# Shaping a minibinder against a bacterial polyketide cyclase

A tryptophan on a β-strand is the most distinctive residue of this site on the target, a bacterial polyketide cyclase. Around it, strands, loops and a helical stretch present a mix of hydrophobic and charged side chains.

Target sequence: MLPQHTLSISINRPPEVVYDFAWQPEAFMKWASGLAKTLVQAKGKWIAHTPNGPVQVRFTPHNHFGILDHWVVPPTGEETYIGLRVIPNQAGSEVVFTFYRTPEMDDATFEADRETIRADLETLKGIVEGGAISPGYPEAQP

Starting minibinder, 63 residues: GISEKQYEKLFNKLKEETGFSDDMIKAIIEVYQADPDIKDLTDEEIEEVVEENRRLAEKQRSR

The predicted pose of the binder on its target:
């Protein structure tokens, strides 16, 4: 059993808004820099260009449970399950990302990975909140 | 497997139409090569693969 680590971010948008954006494989390219800069498709399979080369990514189907879980499938070796969830919090959402530290991963590598995930969550928040303008000021608007 | 002729056609068209890296293009083609039910790709099937990935490449460019 690997040590687990979890990062989360609060997003001031309803869960369905966050999910409707983030479930699309192409959306990962816009916020999830730790996964891929490029996604390509072959015969219904998605392939991500990571710094270590191409890997297949298997996404969970569209669902109504906020599940964005996916598998990273390297050309050699075992697949890795990535837990990613959109959870309701009153009118807003919590996005929860679980990741693991492997024995080969030194402290610097792990902290860089953790910071990448944190920054990616901030990017997701910025995108989905991008149309969310502060409420008008009734006394300030003509 | 995919014949050498059709492999080269698909590779060159993907490179030209998408600008993807060589290793990503090889990864795309390897999915088809690894499928035991695929004996070769027709020119029409090549165009479908190229069009699908051309659209993805357009979405991935900053615009």
């Amino acid at each position: 059993m690997l040590p687990q680590h979890t990062l989360s971010i609060s997003i001031n948008r309803p869960p369905e808004v966050v999910y409707d954006f983030a479930w699309q494989p192409e959306a990962f390219m816009k916020w999830a820099s730790g996964l891929a800069k490029t996604l390509v498709q072959a015969k219904g399979k998605w392939i991500a260009h990571t710094p270590n080369g191409p890997v297949q990514v298997r996404f969970t189907p569209h669902n109504h449970f906020g599940i964005l879980d996916h598998w990273v499938v390297p050309p050699t070796g075992e697949e890795t399950y990535i837990g990613l969830r959109v959870i309701p919090n009153q009118a807003g959402s919590e996005v929860v990302f679980t990741f693991y530290r492997t024995p080969e991963m030194d402290d610097a590598t792990f902290e860089a990975d953790r910071e990448t995930i944190r920054a990616d969550l901030e990017t997701l928040k910025g995108i989905v909140e991008g149309g969310a303008i502060s409420p008008g000021y009734p006394e300030a608007q003509p | 497997g995919i014949s050498e002729k059709q492999y080269e056609k698909l590779f060159n068209k993907l490179k030209e139409e998408t600008g993807f890296s060589d290793d990503m293009i090889k990864a795309i083609i390897e999915v088809y090569q690894a499928d035991p039910d695929i004996k070769d790709l027709t020119d029409e099937e090549i165009e479908e693969v190229v069009e699908e990935n051309r659209r993805l490449a357009e979405k991935q460019r900053s615009r």

The structures and binding effects described here may be plausible, but all are predictions and none has been measured.

At the start, the binder's helix 2 lies across target Val40, Ala42, Ile47 and Pro54, while helix 3 meets target Glu26, Met29, Gln41 and the tryptophan, Trp46. Each design is made from, and compared with, the best one so far, called the parent. Mutations are always in the binder, and target residues are marked as such.

## Glu30 to Gln, Gln60 to Ala

What follows from neutralizing a charge on helix 2 and trimming a side chain on helix 3?

The pair is predicted to be harmful. In the parent, Glu30 has no lasting target contact, while Gln60 rests against target Met29, Thr38 and Leu39 and hydrogen-bonds to the backbone of the last. Losing that anchor may matter, but the design cannot be placed reliably on the target.

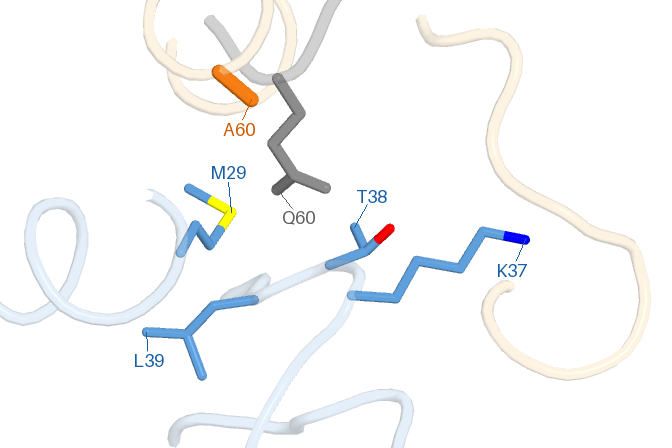
Gln60 to Ala, with the old side chain in gray, the new one in orange and target Met29, Lys37, Thr38 and Leu39 in blue. The close-ups each come from a single predicted structure, whose polar contacts are dashed; only those that persist from model to model count as bonds in the text.

## Phe20 to Arg, Met24 to Phe, Gln60 to Met

How does the binder take changes to a loop and both interface helices?

They are expected to reduce affinity. The parent's Phe20 covers target Thr38 and Val40, and Met24 nestles among target Val40, Ile47, His49 and Pro54. No clear binding mode emerges, though arginine plausibly suits this largely hydrophobic surface poorly, and methionine cannot replace Gln60's hydrogen bond.

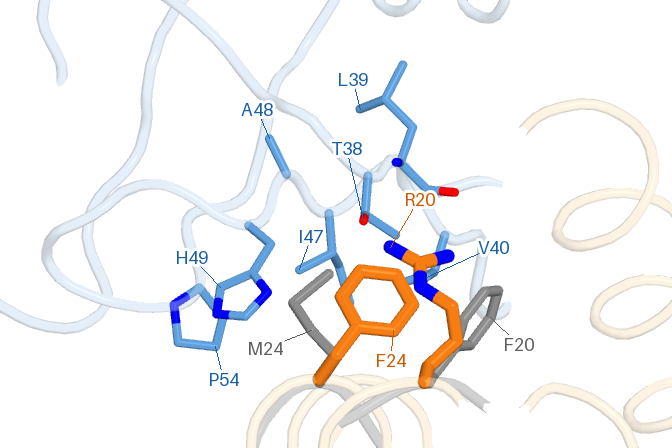
Met24 to Phe and Phe20 to Arg, laid onto the parent's pose near target Thr38, Val40 and Ile47.

## Met24 to Ile, Ala27 to Phe, Glu52 to Leu

What does a more hydrophobic face on helices 2 and 3 do?

The predicted effect is harmful, so the starting design remains the parent. There, Met24 and Ala27 both meet target Ile47 and Pro54, and Glu52 leans on target Gln41. Phenylalanine may crowd the space alanine occupies, but the new arrangement is too uncertain to tell.

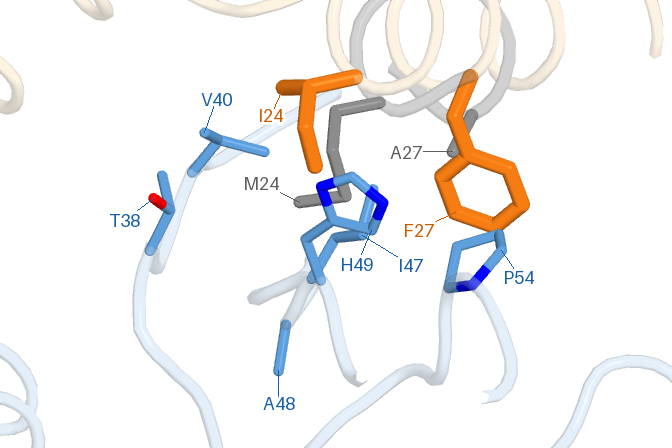
Met24 to Ile and Ala27 to Phe beside target Val40, Ile47, His49 and Pro54.

## Met24 to Gln, Asp43 to Gln, Arg63 to Gln

What happens with glutamines in helix 2, helix 3 and the tail?

Together they are expected to enhance affinity, and this design becomes the parent. Where Met24 reaches toward target Ile47 and Pro54, Gln24 lies along target Lys37, Thr38 and Val40 and hydrogen-bonds to the backbone of that lysine. The binder shifts, drawing Asp23 and Ala27 off target Pro54. Binder positions 43 and 63 make no sustained contact before or after, so pairing an amide with exposed backbone is the likeliest explanation.

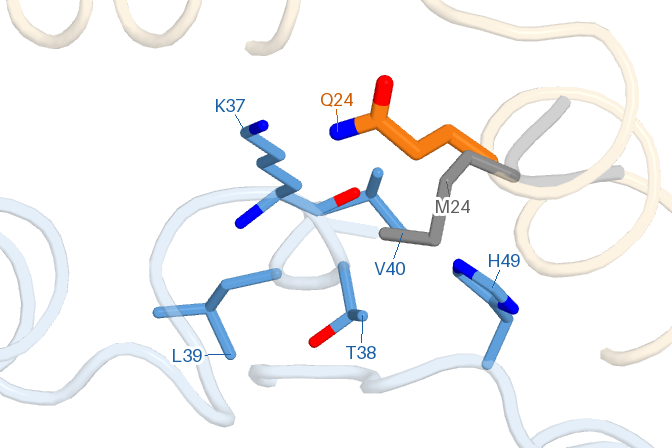
Met24 to Gln near target Lys37, Thr38 and Val40, with the old binder laid onto the new pose.

## Asp23 to Gly, Ile38 to Val, Gln60 to Ala

How does the parent respond to three smaller residues?

The trimming is predicted to be helpful, and all three mutations carry forward. Gly23 and the loop residue Val38 only graze target His49 and Lys43, respectively, which their predecessors contact more fully. Ala60 keeps target Met29, by now Gln60's only partner, and the backbone of Ser62 gains a hydrogen bond to target Lys30. Perhaps the tail can settle closer. Ala60 also appears in an earlier, unfavorable design, so its value may depend on pose and accompanying mutations.

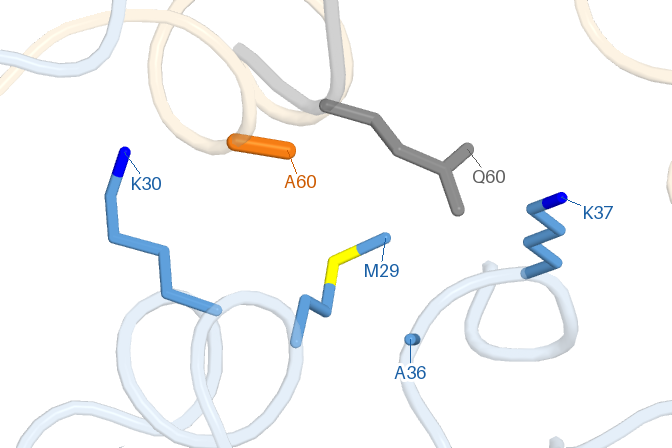
Gln60 to Ala beside target Met29 and Lys30.

## Glu16 to Met, Thr18 to Tyr, Tyr32 to Trp

What comes of altering helix 1 and enlarging a ring on helix 2?

Affinity is expected to fall sharply. Tyr32 hydrogen-bonds to the backbone of target Lys43, whereas Trp32 lacks that bond and sits against target Ala42 and Ile47. The binder moves and Gln24 loses its bond to target Lys37, losses that a new salt bridge from Asp35 to target Lys45 apparently cannot offset. Both helix 1 positions stay outside the interface.

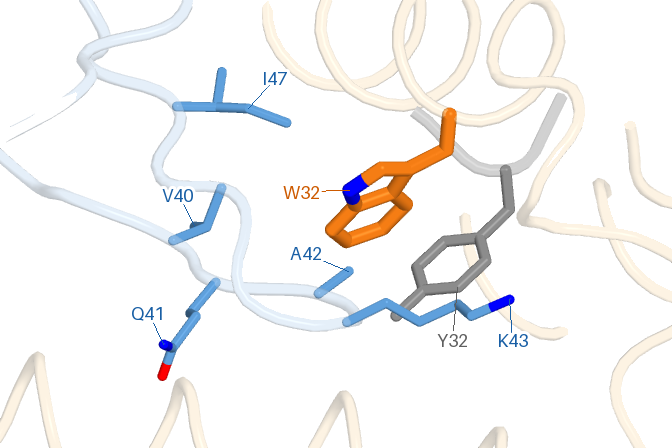
Tyr32 to Trp with target Ala42, Lys43 and Ile47.

## Ile29 to Ala, Lys59 to Tyr

What if helix 2 loses some bulk and helix 3 trades a charge for a ring?

This is predicted to be very helpful, making it the new parent. Lys59's salt bridge to target Glu26 disappears, but Tyr59 spreads over target Glu26, Ala27 and Lys30 and keeps the backbone hydrogen bond to the last. Ser62 adds another bond to that lysine. Charged side chains have nonpolar stems that a ring can cover, which may explain the gain. Position 29 has no regular target contact either way, though an indirect contribution is possible.

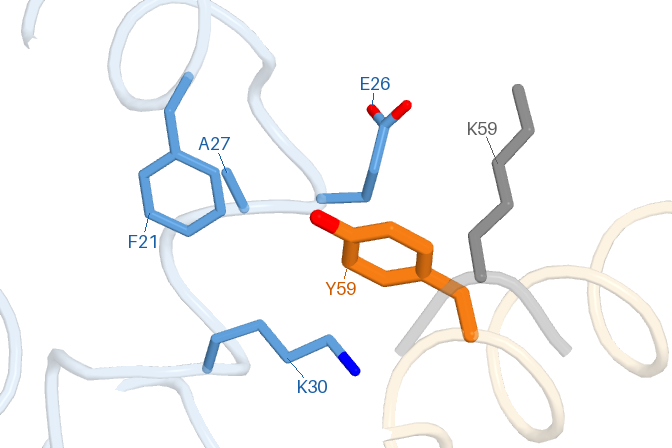
Lys59 to Tyr with target Phe21, Glu26, Ala27 and Lys30.

## Gly23 to Gln, Val38 to Glu, Ala60 to Val

What results when the three trimmed positions grow again?

A large reduction in affinity is expected. Locally the changes look attractive: Gln23 hydrogen-bonds to target His49, as Gly23's backbone does in the current parent, Glu38 forms a salt bridge with target Lys43, and Val60 retains target Met29. However, Gln24 loses its bonds to the backbone of target Lys37 and Leu39, which may outweigh those contacts.

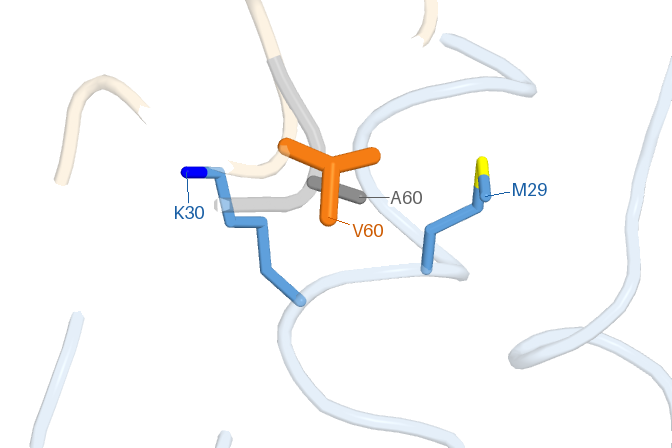
Ala60 to Val beside target Met29 and Lys30.

## Gly23 to Met, Leu56 to Ile, Tyr59 to Glu

How does a longer residue on helix 2 combine with new branching and charge on helix 3?

The combination is predicted to be very harmful. Glu59 forms a salt bridge with target Lys30 but gives up the ring's broad coverage. Ile56 loses leucine's contacts with target Glu26 and Val40. Met23 touches target His49 without glycine's hydrogen bond, and Gln24 again loses its bonds to the target backbone. Any of these could contribute.

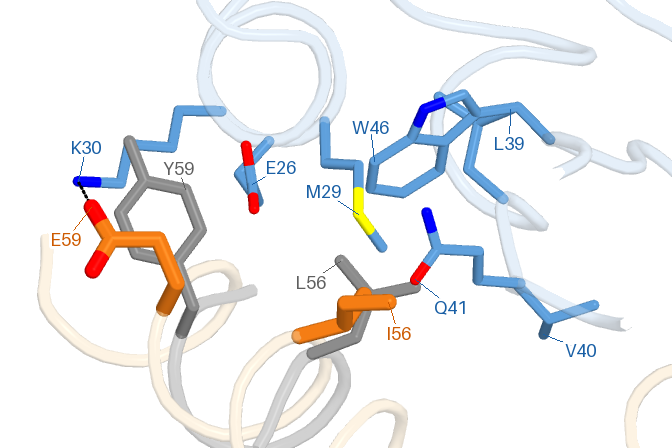
Leu56 to Ile and Tyr59 to Glu among target Glu26, Met29, Lys30 and Trp46.

## Gly23 to Leu, Glu52 to Ser, Asn53 to Gln

What about a leucine on helix 2, with two neighbors on helix 3 resized?

These mutations are expected to reduce affinity greatly. The parent's Glu52 and Asn53 both meet target Gln41, with Asn53 bonding to its backbone. A longer amide could misalign that bond, and leucine could crowd target His49, but there is no dependable pose to check.

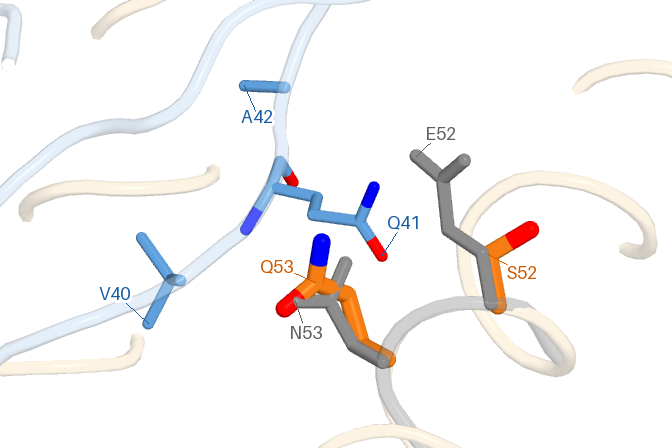
Asn53 to Gln and Glu52 to Ser, laid onto the parent's pose by target Val40, Gln41 and Ala42.

## Ile28 to Met, Glu52 to Phe, Ala60 to Tyr

How do a methionine on helix 2 and two more rings on helix 3 fare?

They are predicted to be strongly harmful. In the parent, Ile28, Glu52 and Ala60 touch target Val40, Gln41 and Met29, respectively. The rings may need more room than these spots offer, although the design's placement is unresolved.

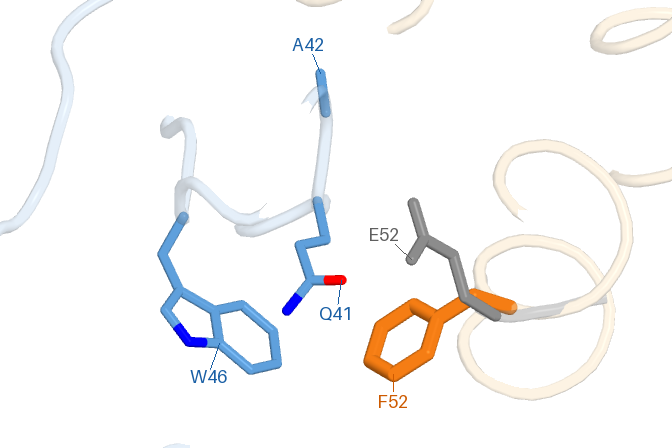
Glu52 to Phe near target Gln41, Ala42 and Trp46.

## Glu30 to Ile, Val38 to Glu, Ala60 to Gln

What if a negative charge moves from helix 2 to the loop and Gln60 returns?

Reduced affinity is expected. Ile30, like the glutamate, only brushes target Pro54. Glu38 pairs with target Lys43 and Gln60 reaches target Lys37, but Gln24 loses its bond to target Leu39, and helix 3 loses contacts with target Gln41 and Glu26. Again, local gains seem to carry costs elsewhere.

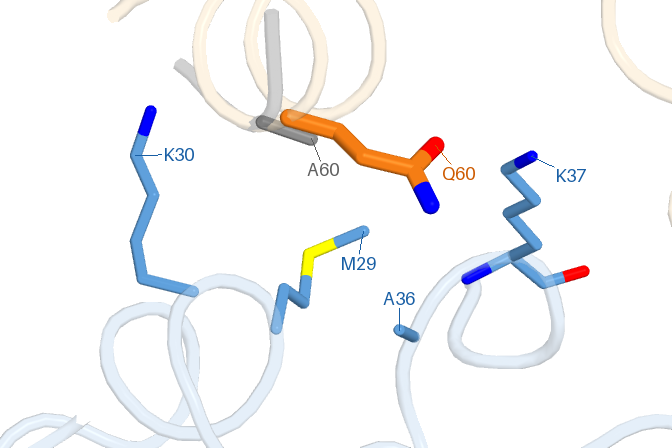
Ala60 to Gln beside target Met29 and Lys37.

## Ile28 to Val, Tyr59 to Lys, Ser62 to Ala

What does restoring Lys59 do alongside two shortened side chains?

The design is predicted to suffer a steep drop in affinity. Val28 still meets target Val40, but Lys59 lacks tyrosine's packing against target Ala27 and Lys30 and does not recover its old salt bridge. Ala62 removes the hydroxyl that bonds to target Lys30. Both losses suggest that this patch matters.

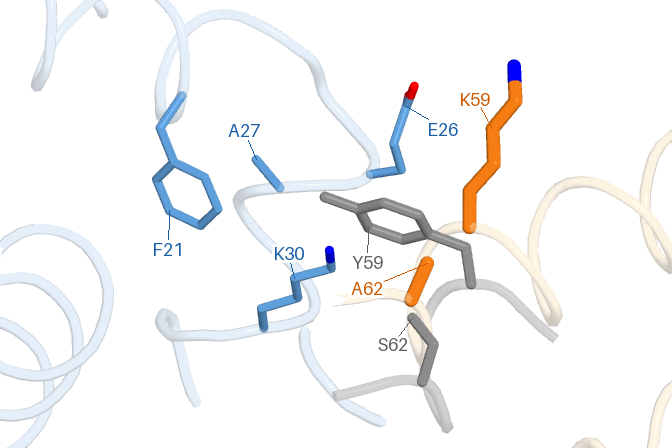
Tyr59 to Lys and Ser62 to Ala with target Glu26, Ala27 and Lys30.

## Glu30 to Gly, Leu56 to Ile, Tyr59 to Trp

How does a larger ring behave with a nearby isoleucine and another glycine in helix 2?

The set is predicted to be very harmful. Trp59 reaches target Gly136, Tyr137 and Pro138 but leaves target Ala27. Ile56 keeps only target Met29 and Trp46, and Ala60 loses its contact. Gly30, clear of the target, may also loosen its helix, so the ring alone cannot be blamed.

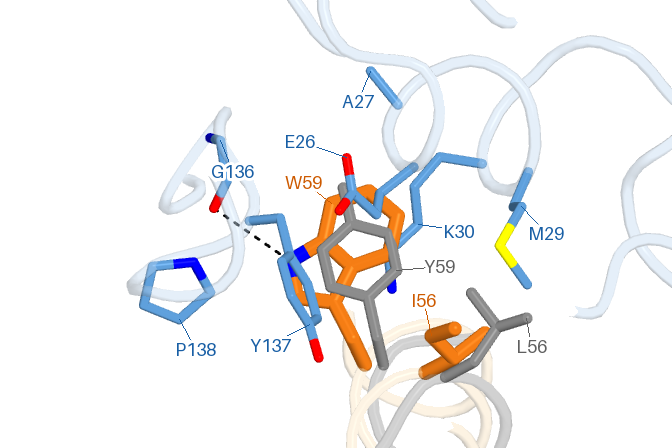
Tyr59 to Trp and Leu56 to Ile with target Glu26, Met29, Lys30 and Tyr137.

## Asp35 to Tyr, Leu56 to Tyr

What do tyrosines in the loop and helix 3 bring?

They are expected to reduce affinity substantially. Tyrosine cannot reproduce Asp35's salt bridge to target Lys43 and may fit poorly in Leu56's niche among target Glu26, Met29, Val40 and Trp46. Without a trustworthy model of the complex, both explanations are tentative.

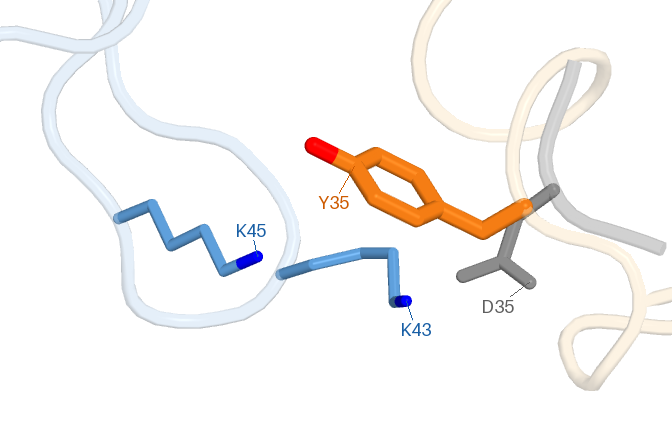
Asp35 to Tyr, laid onto the parent's pose near target Lys43 and Lys45.

## Leu56 to Tyr, Gln63 to Asn

And if Tyr56 comes with just a conservative change at the tail?

This too is predicted to be very harmful. Position 63 only skims target Lys30 in either form, which points to position 56. Tyrosine keeps target Glu26 and Trp46 but exchanges target Met29 and Val40 for Gln41, suggesting that it misses the hydrophobic recess leucine fills.

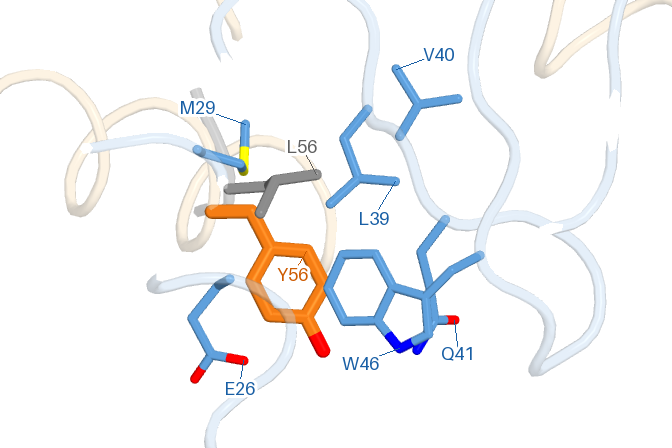
Leu56 to Tyr among target Met29, Val40, Gln41 and Trp46.

## Phe20 to Tyr, Ile28 to Gln

What is the effect of added polarity in helix 2 and the preceding loop?

Expected affinity drops markedly. Both parent residues cover target Val40, whose side chain offers no hydrogen-bond partner to a hydroxyl or amide. Burying those groups could be costly, though the design's own contacts remain uncertain.

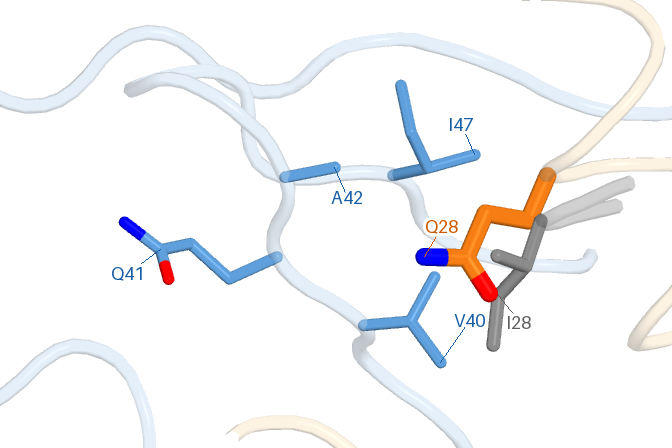
Ile28 to Gln near target Val40, Ala42 and Ile47.

## Val31 to Trp, Leu56 to Asn

What happens with more bulk on helix 2 and a small amide on helix 3?

The pair is predicted to be severely harmful. Val31 sits against target Ala42, Lys43 and Ile47, whereas Trp31 stretches toward target Pro54 and Pro75. Asn56 leaves leucine's niche and scarcely reaches target Gln41. The binder shifts, losing hydrogen bonds to target His49 and Lys37, probably at more cost than the ring repays.

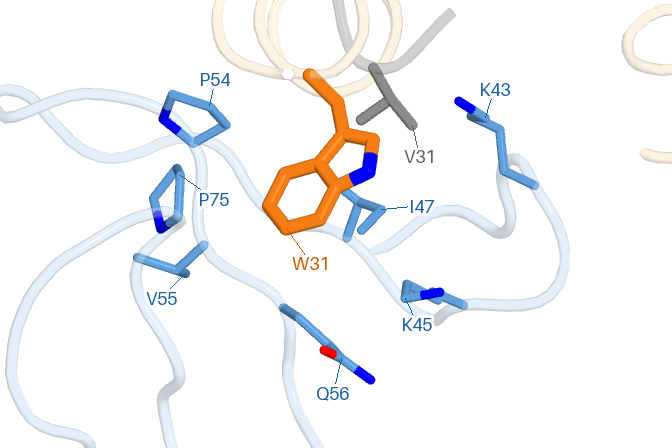
Val31 to Trp with target Ile47, Pro54, Val55, Gln56 and Pro75.

## What this target wants from a binder

The best design is the parent established by Ile29 to Ala and Lys59 to Tyr. It also carries Gly23, Gln24, Val38, Gln43, Ala60 and Gln63. Its interface is confidently modelled, and its predicted binding is far better than at the start.

Final sequence: GISEKQYEKLFNKLKEETGFSDGQIKAIAEVYQADPDVKDLTQEEIEEVVEENRRLAEYARSQ

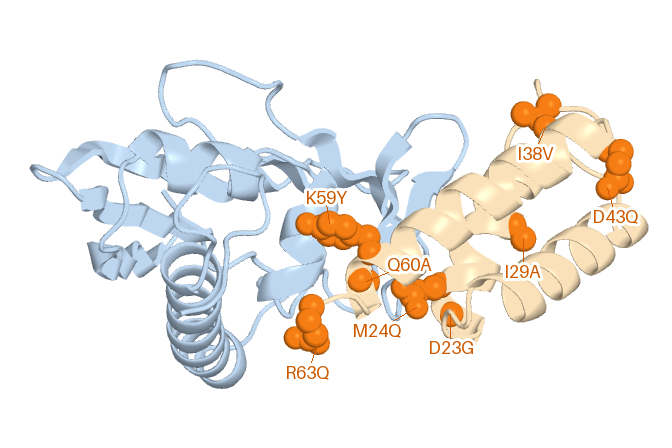
The final complex, with the target pale blue, the binder pale orange and side chains that differ from the start as orange spheres.

Because mutations always come in groups here, individual preferences are inferences. The predictions favor a hydrophobic center: Phe20 and Ile28 over target Val40, a compact Val31 by target Ala42 and Ile47, and Leu56 against target Met29 and Trp46. Beside it, they favor Tyr59 lying across target Glu26, Ala27 and Lys30.

They also favor polar groups that reach the target's backbone: Gln24 to target Lys37 and Leu39, Tyr32 to target Lys43, and Asn53 to target Gln41. At the edges, an acidic Asp35 pairs with target Lys43, Ser62 bonds to target Lys30, and positions 23 and 60 stay small.

The same predictions argue against replacing Leu56, adding polarity at positions 20 and 28, or putting tryptophan at 31, 32 or 59. They also discourage pursuing a new salt bridge at the expense of Gln24's hydrogen bonds to the target backbone.